Researcher: The site on large ribosomal subunit protein bL9, from Hamiltonella defensa subsp. Acyrthosiphon pisum, mixes exposed aromatic rings with charged and polar groups. How does a 94-residue minibinder cover the greasy parts while accommodating their polar neighbours?

The target sequence is: MEVILLDEIENFGQLGDKVKVKRGFARNFLLPKGKAVLATKKNMAYFDERRSELESKAAKAIEEAKARARAINELASLTIASKAGSEGRLFGSIGTRDIAKSLSDAGIPVMKNEVRLLNGFLRTLGEHEVHFKIYNGVFAQLKVIIISED

The starting binder is: PSRAERILGISEEGLVDLLGGFPISFIYEQLKKIEAGLKMKYKYGVISRREYREAMRLVRRMMRDLERMKRMSKEEQRRKRREMMREVREFYRQ

Predicted complex (target, then binder):
Amino acid sequence: MEVILLDEIENFGQLGDKVKVKRGFARNFLLPKGKAVLATKKNMAYFDERRSELESKAAKAIEEAKARARAINELASLTIASKAGSEGRLFGSIGTRDIAKSLSDAGIPVMKNEVRLLNGFLRTLGEHEVHFKIYNGVFAQLKVIIISED
Amino acid sequence: PSRAERILGISEEGLVDLLGGFPISFIYEQLKKIEAGLKMKYKYGVISRREYREAMRLVRRMMRDLERMKRMSKEEQRRKRREMMREVREFYRQ
Repeated sequence: MEVILLDEIENFGQLGDKVKVKRGFARNFLLPKGKAVLATKKNMAYFDERRSELESKAAKAIEEAKARARAINELASLTIASKAGSEGRLFGSIGTRDIAKSLSDAGIPVMKNEVRLLNGFLRTLGEHEVHFKIYNGVFAQLKVIIISED
Repeated sequence: PSRAERILGISEEGLVDLLGGFPISFIYEQLKKIEAGLKMKYKYGVISRREYREAMRLVRRMMRDLERMKRMSKEEQRRKRREMMREVREFYRQ
């Protein structure tokens, strides 16, 4: 059974996608809950122009994500000053928000939810490898150097 | 997008870049998300049983390879990564 999605469904599809699904799923969940409509000729015609718009926006979003990822990968390092004790431990920590802000201040717009800290927040001076998921299938990594603010 | 990209939910370029340049734990995390997506697509009839089995076999083999790589030398890991990237490229050609 083919339906057109009326909402983004995690791991399944986006608004306007025509998807083939099991009849029971459509009849008992998608259609009654207003999550989809049947892929009739009328409904498909209505979504054809919107589908083109969504595809264009998705393509633009992917290219913008790739450009941001390239900018991150080509940056040799990102330096963040932070207060630290005598043994090189930070008084606080550097988290995803701090890294995203520092990159954005340096002209590469990054959201905190795009930053991946495999071992948790950064708590020491020195070099740290930070990873990014900018978009599905678009990844980056960066050397973040934490220096003493002293 | 290719048939394989629709099945796996990720581009060939993206998966190859991931395998070639990222830590084992980060790759494994992304593969777990792909595995969950495959289960959902199959459960709700978006992909066929054959497509599900083929994709899941690749993903699970890569996950097992990543676990074994934790005990390999850096050079052995590089060789295994290249092997995995070749397997991915082959999957996308079908």

Modeller: Every structure and binding effect here is a computed estimate, with no experimental test behind it. At the start, binder Ile10, Leu18, Phe22, Phe26 and Gln30 gather around Phe139, on a target strand. Binder Tyr44 and Val46 meet another patch, around target Phe12.

Researcher: What happens with binder Ile10 to Phe, in a loop, together with Leu18 to Phe, in the second helix?

Modeller: That variant is a far poorer predicted binder. In the parent, the best design so far, both residues rest against target Phe139, and Ile10 also meets target Gly137. With the new rings, the binder has no reliable modelled placement. Crowding around Phe139 is plausible, though neither change can be blamed individually.

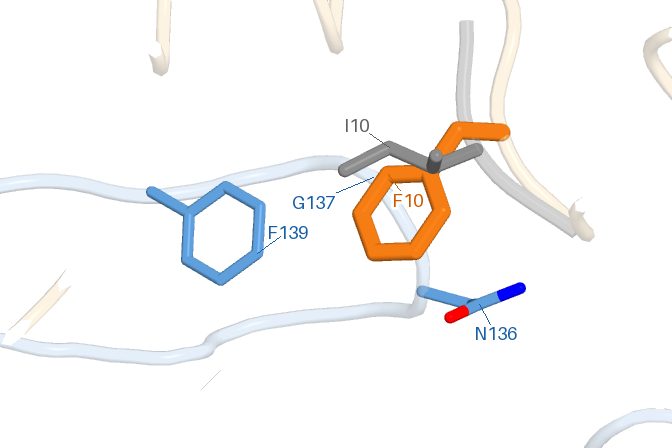
Binder Ile10 to Phe near target Asn136, Gly137 and Phe139, with the old side chain gray, the new one orange and target residues blue. Only one of the repeated predictions is pictured each time, with dashes for its possible hydrogen bonds; the text counts only contacts that most of the models share.

Researcher: And Phe22 to Tyr, in the binder loop after the second helix?

Modeller: It is predicted to be harmless, with no clear gain. Tyrosine keeps the ring's contacts with target Phe139, Ala140 and Gln141, reaches His131, and hydrogen-bonds to the backbone of Phe139 and Ala140. Those bonds may only repay the cost of taking a hydroxyl out of water. The parent keeps Phe22.

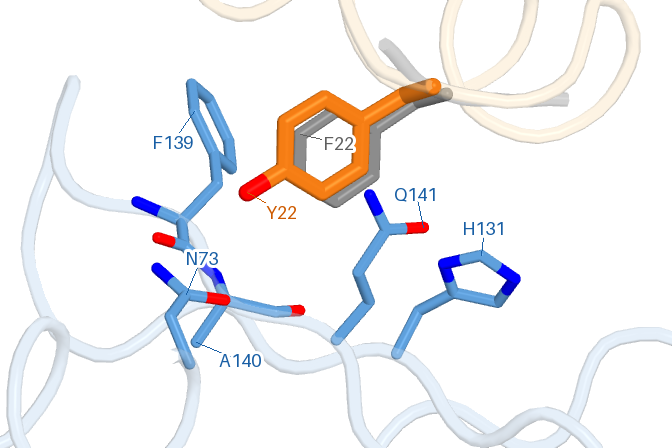
Binder Phe22 to Tyr, with target Asn73, His131, Phe139, Ala140 and Gln141.

Researcher: What about Tyr44 to Ala, at the end of the binder's third helix?

Modeller: This gives a better predicted binder and becomes the parent. Alanine still touches target Phe12 and Phe25 and keeps the backbone-to-backbone hydrogen bond with target Lys22. Binder Met40 also gains contact with target Phe25. I infer that a methyl group is enough here, and that removing the ring lets the helix settle more comfortably.

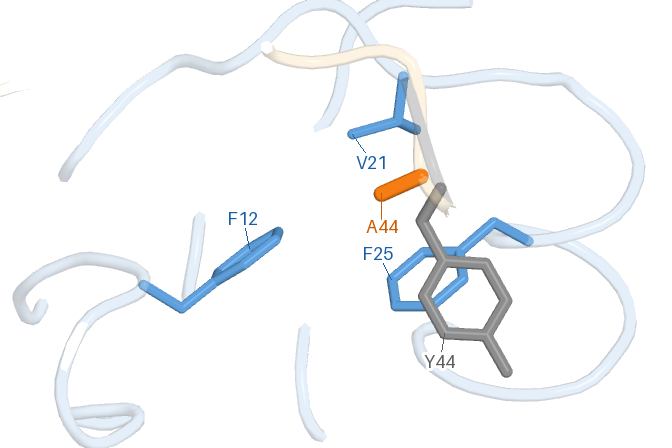
Binder Tyr44 to Ala, with target Phe12, Val21 and Phe25.

Researcher: Suppose that position goes from Ala44 to Ile.

Modeller: Isoleucine is predicted to be harmful. It retains the contacts with target Phe12, Phe25 and Lys22, and binder Lys43 adds a backbone hydrogen bond to Lys22. Binder Lys33 also moves away from like charges, but binder Met40 loses touch with target Phe12. The branched side chain may shift the helix, although these mixed contact changes do not settle the cause. Ala44 stays.

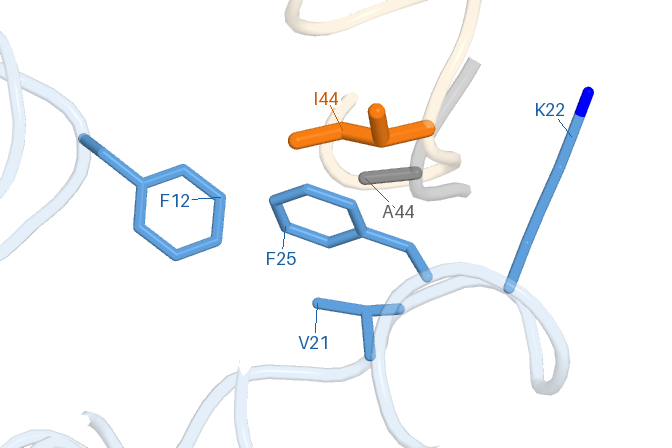
Binder Ala44 to Ile, with target Phe12, Val21, Lys22 and Phe25.

Researcher: How does the binder fare with Phe22 to Leu and Gly45 to Pro, both in loops?

Modeller: The pair is predicted to be very harmful, so the parent stands. Its Phe22 lies against target His131, Phe139, Ala140 and Gln141, while Gly45 only grazes target Lys20 and Lys22. The variant cannot be placed on the target with confidence. Leucine gives up a broad, flat face, and proline restricts the backbone just after a helix. Either could be responsible.

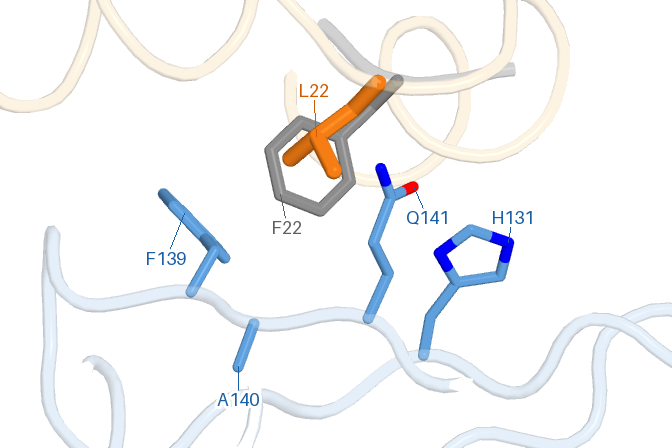
Binder Phe22 to Leu, with target His131, Phe139, Ala140 and Gln141.

Researcher: What does Lys33 to Glu do in the binder's third helix?

Modeller: It makes a better predicted binder, and Glu33 is carried forward. The lysine sits close to target Arg116 and Lys133, positive against positive. Glutamate replaces that arrangement with a salt bridge to Lys133. Binder Met40 loses its contact with target Phe25, but turning repulsion into attraction apparently matters more.

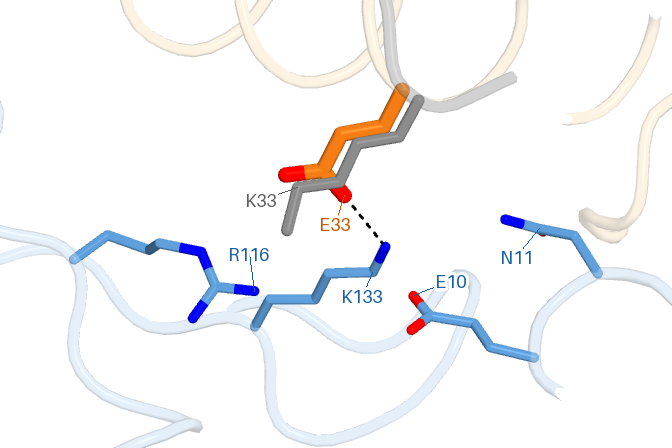
Binder Lys33 to Glu, with target Glu10, Asn11, Arg116 and Lys133.

Researcher: And Gly14 to Asn, in the binder's second helix?

Modeller: The result is a much poorer predicted binder, and glycine stays. Gly14 only brushes target Gly137 and Phe139, whereas asparagine presses against Gly137 and hydrogen-bonds to its backbone. Those added contacts do not explain the loss. One possibility is that having no side chain lets this helix approach the target closely.

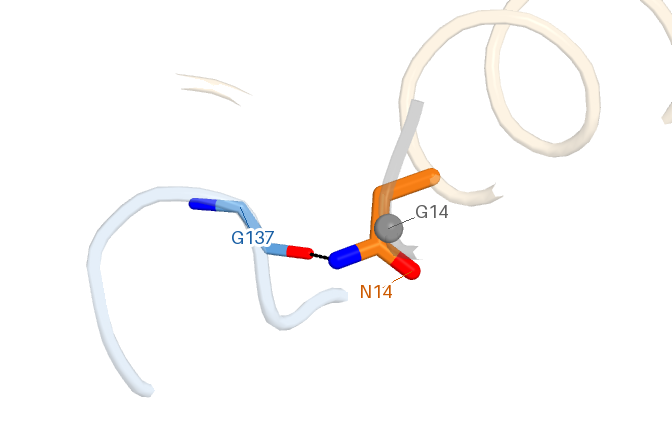
Binder Gly14 to Asn, with target Gly137.

Researcher: What about Tyr42 to Asp, in the third helix of the binder?

Modeller: Predicted binding is essentially unchanged, and the parent keeps tyrosine. Both residues make only glancing contact with target Lys22. Aspartate could in principle pair with a lysine, but no salt bridge appears, which suggests this position is too peripheral to use the charge.

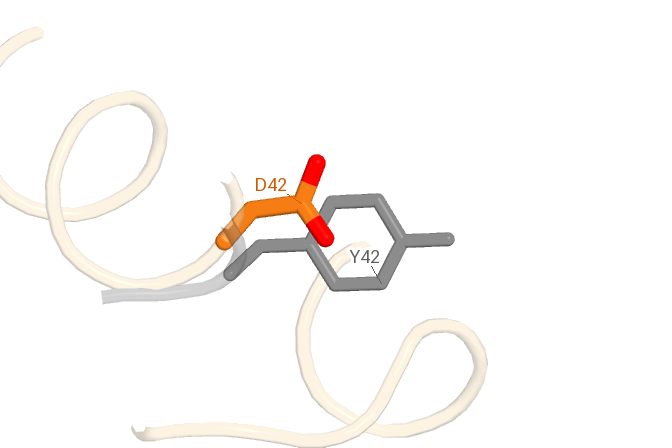
Binder Tyr42 to Asp, with no target residue near enough to be drawn.

Researcher: Take binder Leu18 to Tyr, on its own.

Modeller: That is predicted to be severely harmful. Leucine fits against target Phe139, and with tyrosine no dependable bound arrangement emerges. The earlier variant containing Phe18 behaves similarly, so I infer that this spot suits an aliphatic side chain better than a larger, rigid ring. Leu18 remains.

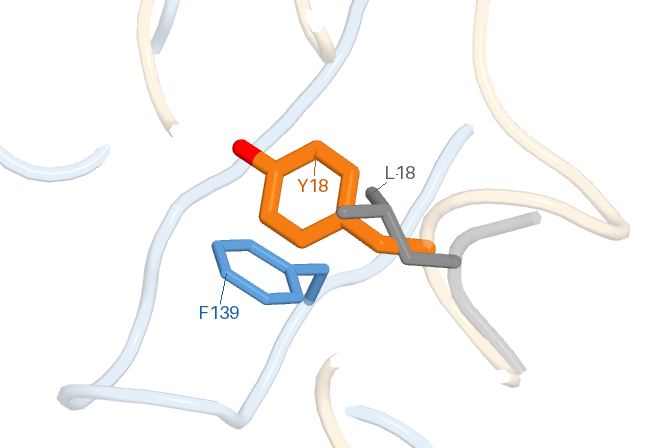
Binder Leu18 to Tyr, with target Phe139.

Researcher: How about Gly9 to Asn, in a binder loop?

Modeller: The change is predicted to be neutral and is not kept. Glycine lies at the fringe of target Asn11 and Asn136, while asparagine leans on Asn11 and hydrogen-bonds to it. A bond at the rim probably gains little, because water can satisfy the same groups.

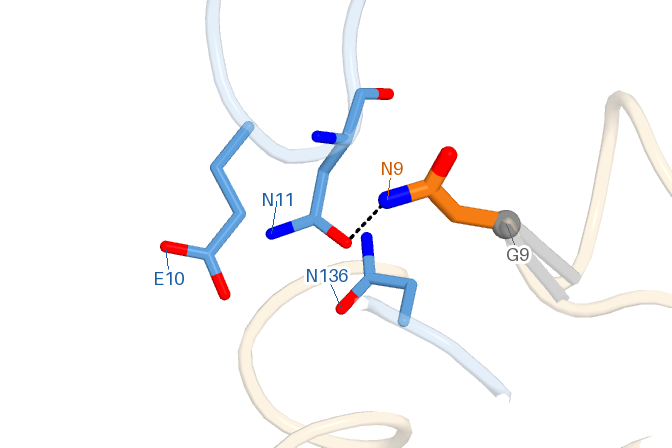
Binder Gly9 to Asn, with target Glu10, Asn11 and Asn136.

Researcher: What comes of binder Pro23 to Phe, in the loop before the third helix, with Glu29 to Asp within that helix?

Modeller: Together they give a poorer predicted binder, and neither is adopted. Phenylalanine keeps proline's contact with target His131 and extends to target Glu129. Position 29 hardly reaches target Leu118 with either acid. The contacts show no obvious defect. Losing proline may loosen the loop, or aspartate may weaken the helix, but the pairing leaves that open.

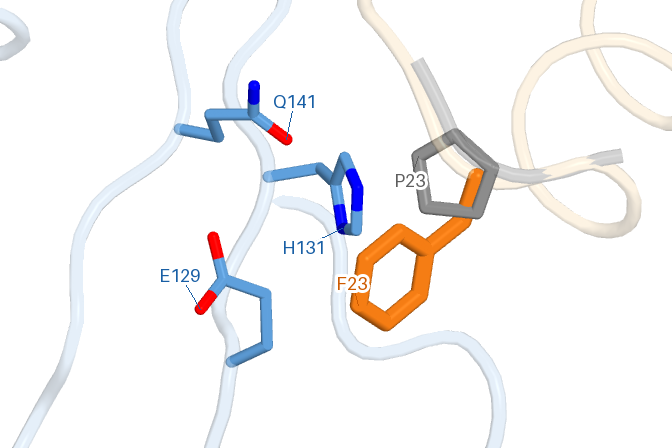
Binder Pro23 to Phe, with target Glu129, His131 and Gln141.

Researcher: And Ser25 to Ala with Gln30 to Ile, both in the binder's third helix?

Modeller: This combination is predicted to be helpful, and both changes enter the parent. Position 25 skims target Leu118 before and after. Isoleucine takes over glutamine's contact with target Phe139, offering the ring a wholly nonpolar partner, and binder Glu29 gains a salt bridge to target Arg116. Better hydrophobic packing, alanine's preference for helices and the new charge pair could all contribute, so neither change gets sole credit.

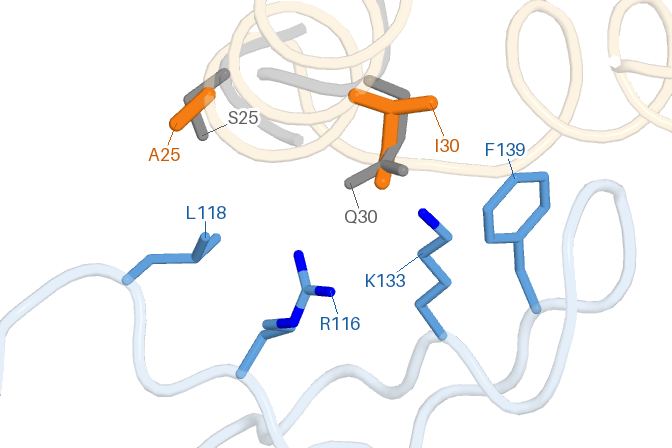
Binder Gln30 to Ile and Ser25 to Ala, with target Arg116, Leu118, Lys133 and Phe139.

Researcher: Consider binder Pro23 to Asn, along with Lys41 to Arg in the third helix.

Modeller: They are predicted to be harmless but bring no advantage, so the parent stays. Asparagine still touches target His131. Arginine preserves lysine's contact with target Asn11 and the hydrogen bond to its backbone, but loses target Phe12. Elsewhere, binder Gly9 gains a backbone hydrogen bond to target Asn136, and binder Phe22 parts from target His131. These shifts may cancel, and proline is evidently not essential in this pairing.

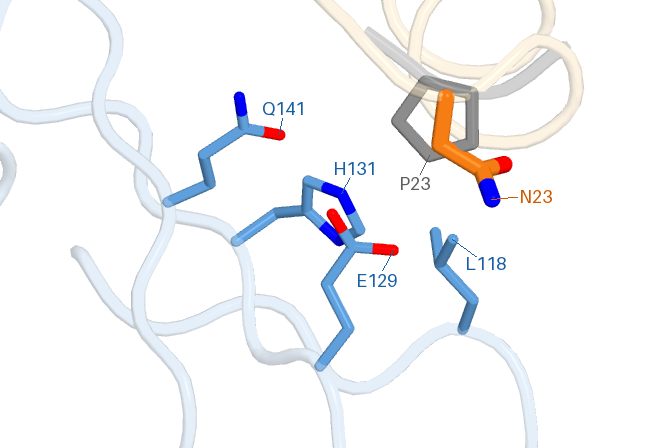
Binder Pro23 to Asn, with target Leu118, Glu129, His131 and Gln141.

Researcher: What of Phe26 to Asn together with Ala44 to Phe, at opposite ends of the binder's third helix?

Modeller: The variant is a far poorer predicted binder and is set aside. Phe26 normally spans target Arg116, Leu118, His131 and Phe139, while Ala44 nestles against target Phe12 and Phe25. After the changes, the binder's position is uncertain. Replacing a central ring with a small polar group looks costly, and bulk returns at position 44, but their shares cannot be separated.

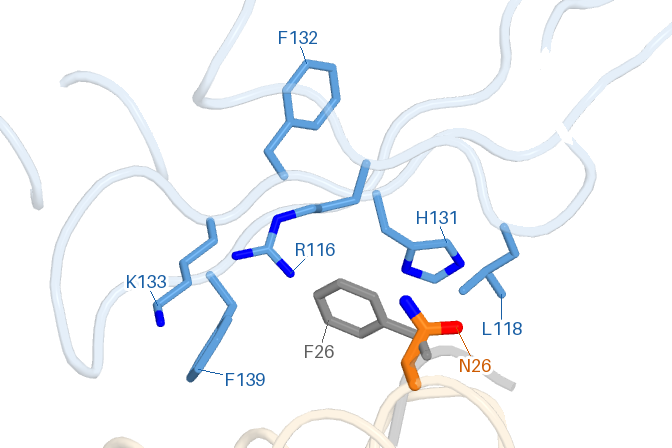
Binder Phe26 to Asn, with target Arg116, Leu118, His131, Phe132, Lys133 and Phe139.

Researcher: And Lys43 to Gln, in the same binder helix?

Modeller: Predicted binding stays about level, and Lys43 is retained. Either residue has only marginal contact with target Lys22, so the positive charge here seems to matter little.

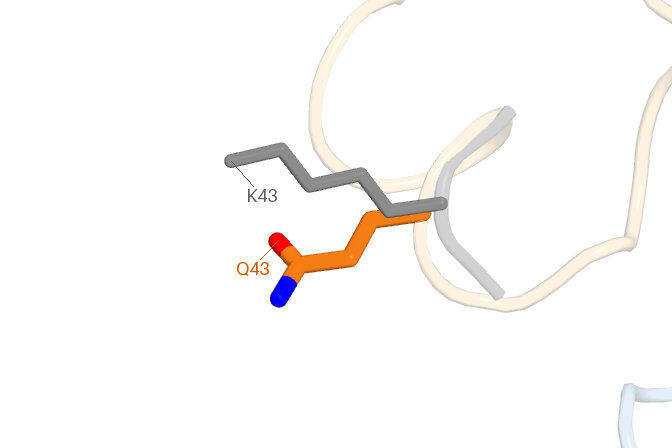
Binder Lys43 to Gln, with no target residue within drawing range.

Researcher: What happens with binder Pro23 to Glu and Glu33 to Met?

Modeller: A large loss is predicted, making this a much poorer binder, and both changes are dropped. Glu23 keeps contact with target His131, adds a hydrogen bond to it and reaches target Leu118. In the current parent, Glu33 forms salt bridges with target Arg116 and Lys133, despite lying near target Glu10. Methionine touches the same basic residues but cannot pair with their charges. That is a likely cause, consistent with Lys33 to Glu, though a charge beside target Leu118 could also cost something.

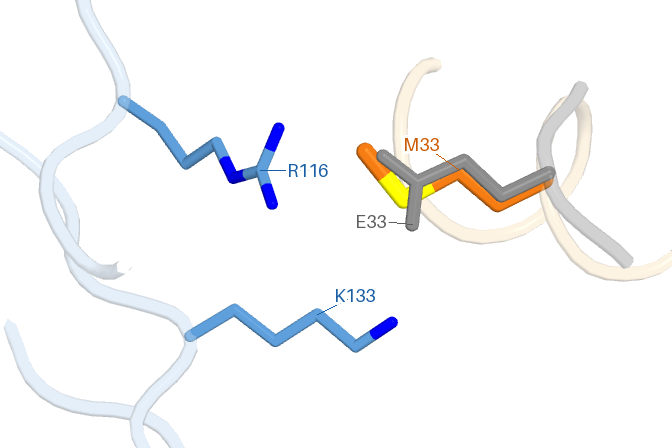
Binder Glu33 to Met, with target Arg116 and Lys133.

Researcher: And binder Ala44 to Asp?

Modeller: Aspartate is predicted to be harmful, so alanine stays. Ala44 contacts target Phe12 and Phe25 and hydrogen-bonds through its backbone to target Lys22, whereas Asp44 holds no consistent contact with the target. A carboxylate is probably too costly to bury against those rings.

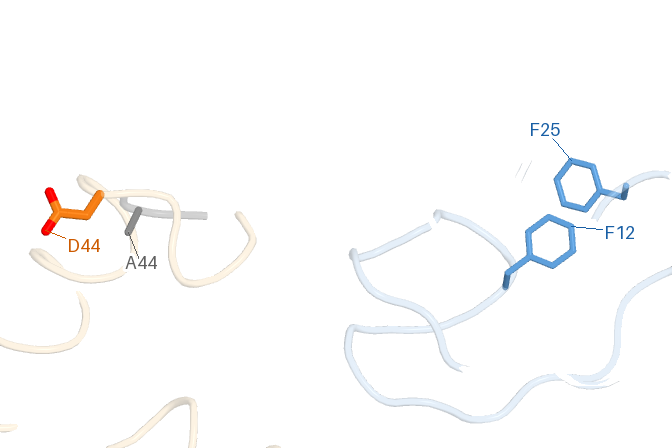
Binder Ala44 to Asp, with target Phe12 and Phe25.

Researcher: Which design is best overall?

Modeller: The one carrying Ser25 to Ala, Gln30 to Ile, Lys33 to Glu and Tyr44 to Ala. It is a far better predicted binder than the start, with a confidently modelled interface.

Its sequence is: PSRAERILGISEEGLVDLLGGFPIAFIYEILKEIEAGLKMKYKAGVISRREYREAMRLVRRMMRDLERMKRMSKEEQRRKRREMMREVREFYRQ

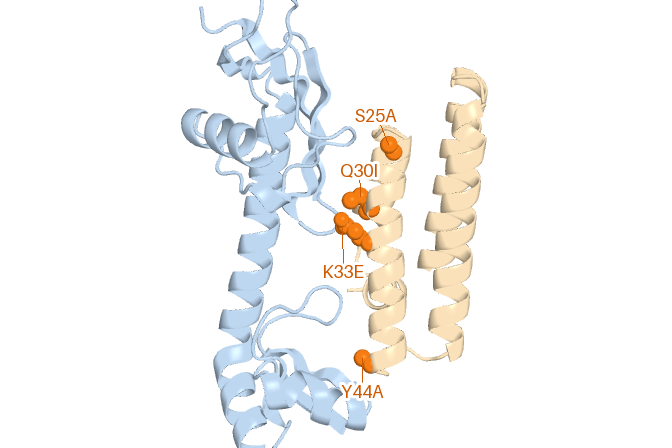
The whole final complex, with the target pale blue, the binder pale orange and side chains that differ from the start as orange spheres.

Researcher: So what does this target want from a binder?

Modeller: The predictions favor nonpolar cover around target Phe139, supplied by aliphatic binder residues at 10, 18 and 30 and aromatic rings at 22 and 26. The support for 10, 26 and 30 comes from contacts and paired changes, so it is less direct. Beside that patch, target Arg116 and Lys133 suit acidic partners, particularly binder Glu33, with Glu29 joining in. At target Phe12 and Phe25, the preference is for a small nonpolar residue at binder position 44, flanked by Met40, Lys41 and Val46, with its backbone bonded to target Lys22.

The predictions argue against a bulky ring at binder position 18, asparagine in place of Gly14, positive charge at 33, and bulk or negative charge at 44. Peripheral binder positions 9, 42 and 43 tolerate the changes tried without benefit, and an extra hydrogen bond is not by itself a reason to expect tighter binding.